Scientist: What is the target, and where does the binder sit on it?

Colleague: It is a Eubacteriales protein containing an RNA polymerase alpha subunit C-terminal domain. The binder, a nanobody, is modelled against the end of a helix and the loop that follows it.

Scientist: Here is the target sequence: METYIKDLNLSAEVKAALSWTLQITKVSELEGLNYLTFANKCPKNCNALAIADELNALGYLYPPENEISVNDVPMSKRLQNVLMRNNILYLSQLSTHPKEEILKFRNMGENTMPELDSICEKYGIQIRSLASIKEAFDSCHFPATLHTIFFQNNIFCMDDFKHKNAHDLYAICQRDYALTMKTYYTLKKNGVMFEDWEDKYLFEILPKKKTSLIWQKYEISTVPQLPACNKQQLEEIISAFSELSEFIKL

And the starting nanobody: EVQLVESGGGVVQPGGSLRLSCAASGFTFRHYLIYWYRQAAGIERELIASIIPNGTTTYADSVKGRFTISRDNSENTMYLQMNSLRAEDTGLYYCVKANRPGPSPASPSDVWGQGTLVTVSS

Structure prediction before any mutation:
């Protein structure tokens, strides 16, 4: 049984924000969220705290545990207002914003940014920049949009790939197969070692279209990933991708 | 550490009353949906009452009109007032902190108290 936002005892403003601004119309779409992750989904014109408080009053959203609320940290009222206007309710959210974006917050300036830096130092909060990602990947000549994607996935240097495989890279590249392959070869050329790089990739065996299909359906890209598929999946793969039959033992 | 400690259980005659308490610590009590569950011998745990952060309550049909759930956010304590007790109310009574938002059955991964025993016998 689905519970709809429109049927809840919420203010008209909150209902409108959830349905039109956030495109959340069902309570099930709130599953797994807390105040912090909800605030990260809210654009700055959307008052995340006010919405979260109304949802919490009805039992549909909870605050995070073990997070430091901006409201519990001594700071100037000016800085507090800057952070709250940008839906930064908890200090750890600062790490999800590139320094370049934080510097563009309304009224963030010569007096407030040093105050924020001092607070981050005191509480062990690291603010990273897109410029530092660009520098770390300078030899790869990646576009700025890829540096933003890396930031969003906590990729700040080449060493951050050492425990990742091609499936992880596909997710990082937003399930864009062409971007994934271009990024993979560029990283490999620049010395990055993926955990499953020593094994044969499916694109070496399959035509490009079939490689894209098997990746999309089963999220596999290498021969060693085939044994992780269950028996039903392997039977489907042998039927649809006969080129792989010699690598699959049922 | 999140803890829930039930108290107030005991032996009572049919038609009698008991008031159970659930003392909570280690979390922001006022923000969470809290349940009372009970378990009779050989039976699965049964949801009997719930209270959401705004104070709205829900009851199982078996206890409606006899039991009242309440919360005191200043004391981090939930209560269950049980009136007109019957033999079938005998069981172990648990308070539960819901970790998942929304009115849904509690799961083993939620935080459960150790329970307080209520025995209704003549």

How do they meet?

Colleague: The nanobody's CDR1, CDR2 and CDR3 loops gather around the target stretch from N56 to E65. Numbering is sequential along each chain and follows no antibody scheme. All structures here are computer models, and the outcomes are predicted from them rather than measured. Each round makes a replacement in the parent, meaning the best design so far.

Scientist: What does S104R in CDR3 do?

Colleague: It is expected to enhance affinity greatly, and the variant becomes the parent. Serine has no lasting contact with the target, whereas the long, positively charged arginine forms a salt bridge with target E31. Binder L33 also settles against target G59 and Y62, so the benefit may extend beyond the charge pair.

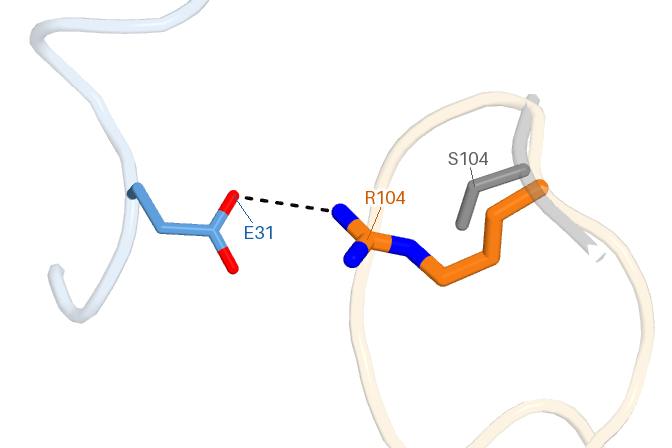
S104R with target E31, showing the old side chain in gray, the new one in orange and the target in blue. Each close-up shows one of several predicted models, with close polar atoms joined by dashes; only those that persist from model to model count as bonds in the text.

Scientist: And P101S, in the same loop?

Colleague: That is predicted to be highly damaging, so the parent stays. Proline rests against target Y60, L61 and Y62, while the serine variant cannot be placed reliably. A small polar residue probably supplies neither the nonpolar surface nor the backbone rigidity of the ring.

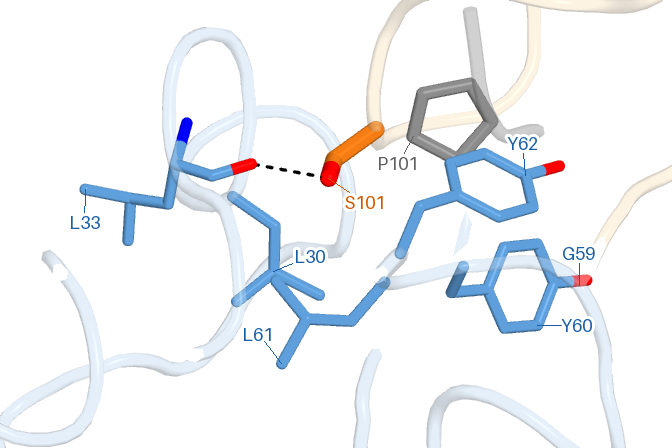
P101S with target residues including Y60, L61 and Y62.

Scientist: How does Y32W in CDR1 fare?

Colleague: It underperforms badly in silico and is dropped. Both rings lie against target Y62, but tryptophan lacks tyrosine's hydroxyl and loses the hydrogen bond to target E65. Next door, binder L33 loses its backbone hydrogen bond to target Y62 and its packing against G59 and Y62, suggesting that the larger ring displaces the loop.

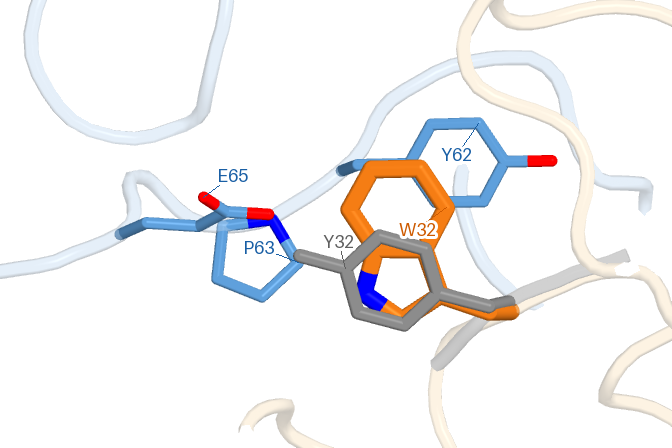
Y32W with target Y62, P63 and E65.

Scientist: What about P53G in CDR2?

Colleague: It is expected to reduce affinity sharply, and proline is kept. In the parent, the ring covers target N56 and A57 at the helix end. Glycine removes that surface and loosens the backbone, which may be why the variant has no dependable modelled position.

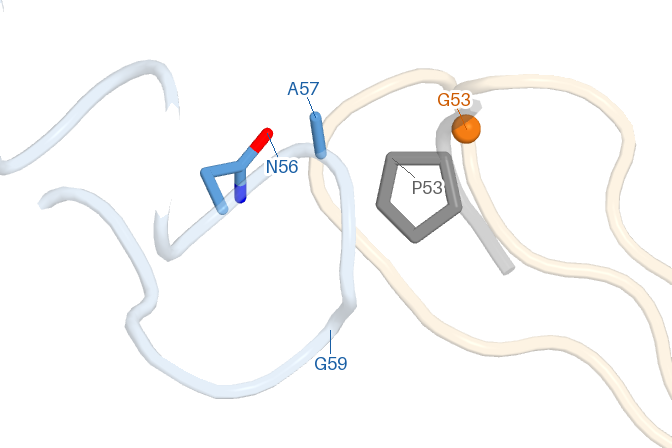
P53G laid onto the parent's pose, with target N56, A57 and G59.

Scientist: What happens in the round with P101R?

Colleague: The variant underperforms the parent by a wide margin in silico and is set aside. A long, charged chain seems a poor substitute for a compact ring against target Y60, L61 and Y62, although the placement is too uncertain to say what arginine touches.

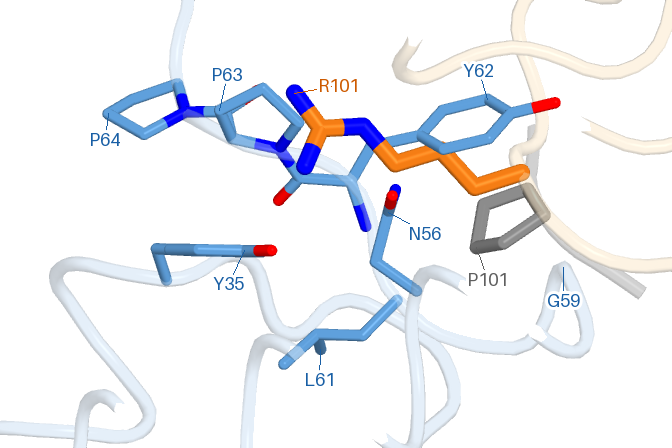
P101R laid onto the parent's pose, with target residues including G59, L61 and Y62.

Scientist: And if the replacement is P53Y?

Colleague: It is predicted to be severely damaging, leaving the parent unchanged. No convincing arrangement of the complex emerges. Tyrosine may be too bulky for proline's place against target N56 and A57, but glycine also fares poorly, so bulk cannot be the whole explanation.

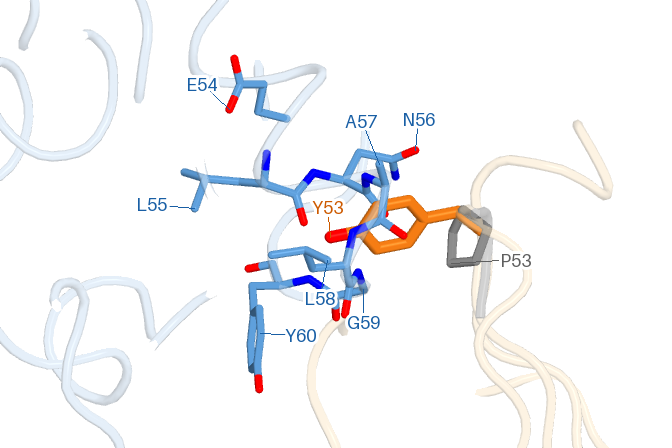
P53Y overlaid on the parent's pose, with the target stretch from E54 to Y60.

Scientist: How does P101L compare?

Colleague: It is expected to reduce affinity substantially and is not kept. Leucine still touches target Y60 and Y62, gives up L61, and reaches L30 and E31, while binder R100 gains a backbone hydrogen bond to target Y62. However, binder L33 loses its own backbone bond to Y62 and its packing against target G59 and Y62. The new contacts apparently do not make up for the disturbed fit.

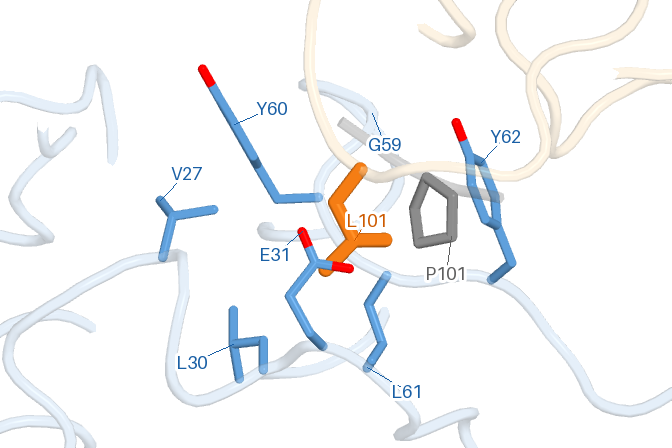
P101L with target residues including L30, E31, Y60, L61 and Y62.

Scientist: What is the result of I52F in CDR2?

Colleague: In silico it underperforms heavily, so isoleucine stays. Either side chain contacts target L58. With phenylalanine, binder N54 gains a hydrogen bond to the backbone of target A57, but binder L33 no longer rests against target G59 and Y62. The larger, flat ring may shift how the nanobody sits.

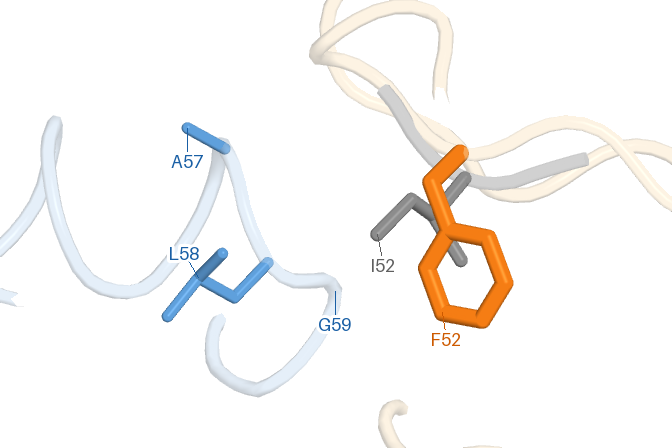
I52F with target A57, L58 and G59.

Scientist: And N54I, further along that loop?

Colleague: That is predicted to be tolerated, with essentially no change, so the parent is retained. Like asparagine, isoleucine lies against target A57 and makes a backbone-to-backbone hydrogen bond with it. That bond needs no particular side chain, which probably explains the tolerance.

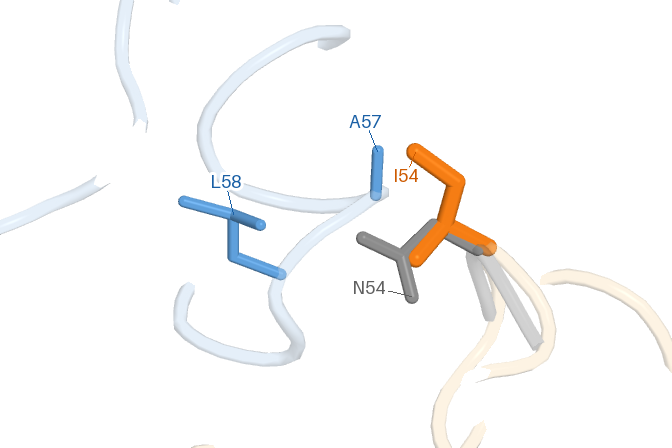
N54I with target A57 and L58.

Scientist: What does P53V give?

Colleague: Valine is predicted to be very damaging and is not carried forward. The variant's position is uncertain, so nothing can be said to replace proline's contacts with target N56 and A57. Since valine is nonpolar and close to proline in size, the ring's shape or its restraint on the backbone probably matters.

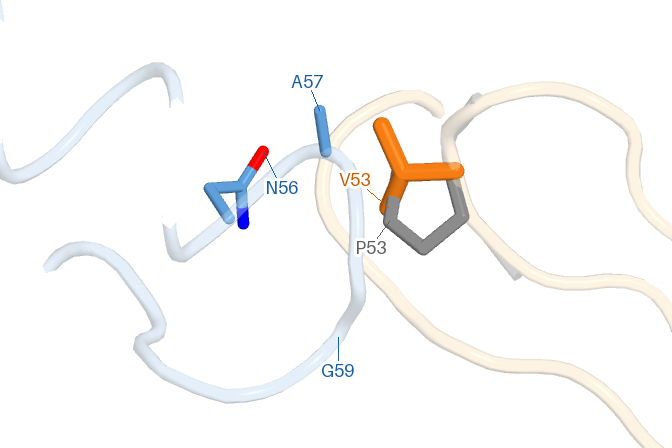
P53V superimposed on the parent's pose, with target N56, A57 and G59.

Scientist: How about N54V?

Colleague: It performs about the same as the parent in silico, and asparagine remains. Valine preserves both the backbone hydrogen bond and the packing with target A57, again suggesting that the side-chain amide is dispensable.

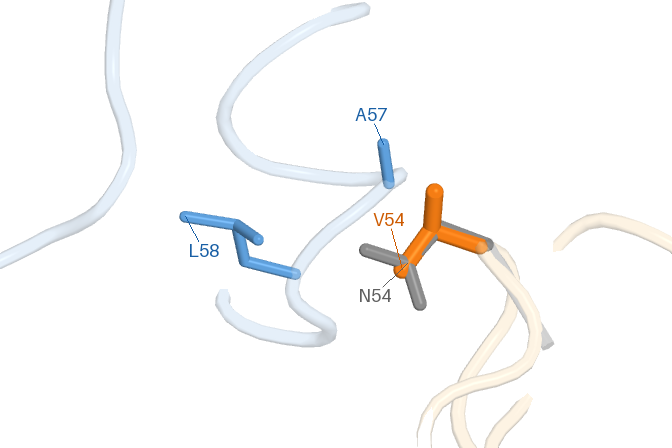
N54V with target A57 and L58.

Scientist: Back in CDR3, what follows from P103M?

Colleague: Affinity is expected to be much reduced, so the parent stands. Proline leans on target Y60, whereas methionine finds no consistent contact despite its length. Proline often sits well against aromatic rings, and here it may also hold the loop in shape.

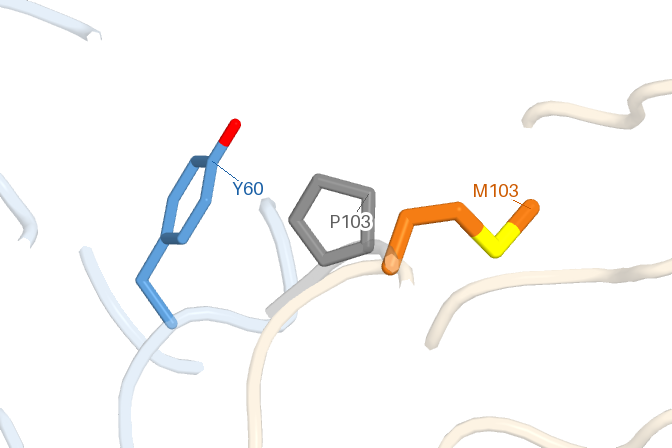
P103M with target Y60.

Scientist: What does L33I do in the binder's CDR1?

Colleague: It is predicted to be advantageous, and this variant, which also carries R104, becomes the parent. Isoleucine keeps the packing against target G59 and the backbone hydrogen bond to Y62, though it gives up leucine's packing against Y62. Binder N54 gains a hydrogen bond to the backbone of target A57. Branching closer to the backbone may seat the loops better, but the contacts alone do not clearly explain the gain.

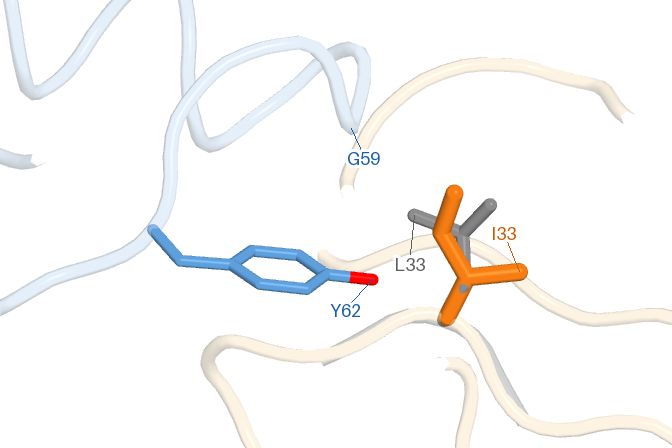
L33I with target G59 and Y62.

Scientist: And P101R on this parent?

Colleague: It strongly underperforms in silico and is discarded. Arginine touches target E31 in place of proline's contacts with Y60, L61 and Y62. Binder I33 and A98 lose their backbone hydrogen bonds to target Y62, and binder N54 loses its newly gained bond to A57. Proline therefore seems to support the fit of all three loops.

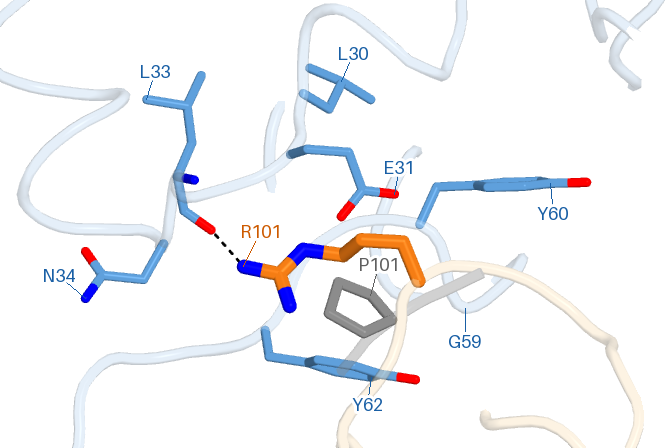
P101R with target residues including E31, Y60 and Y62.

Scientist: Which design is best overall?

Colleague: The one carrying S104R and L33I. It far outperforms the starting nanobody in silico, and its interface is modelled with confidence.

Its sequence is: EVQLVESGGGVVQPGGSLRLSCAASGFTFRHYIIYWYRQAAGIERELIASIIPNGTTTYADSVKGRFTISRDNSENTMYLQMNSLRAEDTGLYYCVKANRPGPRPASPSDVWGQGTLVTVSS

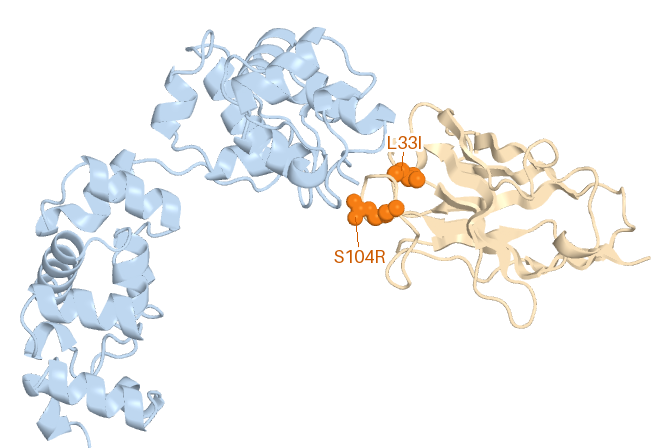
The whole final complex, with the target in pale blue, the binder in pale orange and the side chains from L33I and S104R as orange spheres.

Scientist: So what does this target want from a binder?

Colleague: The predictions favor a close fit around the helix end and the following loop, with positive charge facing the nearby glutamates. In the best design, binder R104 and R100 form salt bridges with target E31, and binder K97 pairs with target E65, though only R104 is tested by a replacement.

They favor proline at binder position 53, against target N56, A57 and G59; at 101, against Y60, L61 and Y62; and at 103, against Y60. They also prefer binder Y32 against target Y62, and isoleucine at binder positions 33 and 52, against target G59 and L58 respectively. Backbone hydrogen bonds complete the fit, linking binder H31 to target N56, N54 to A57, G102 to G59, and I33 and A98 to Y62. Binder position 54 is permissive, accepting asparagine, isoleucine or valine.

The predictions argue against replacing those prolines or putting bulkier rings at binder positions 32 and 52. They also caution against an added contact that comes at the cost of binder position 33's backbone hydrogen bond to target Y62.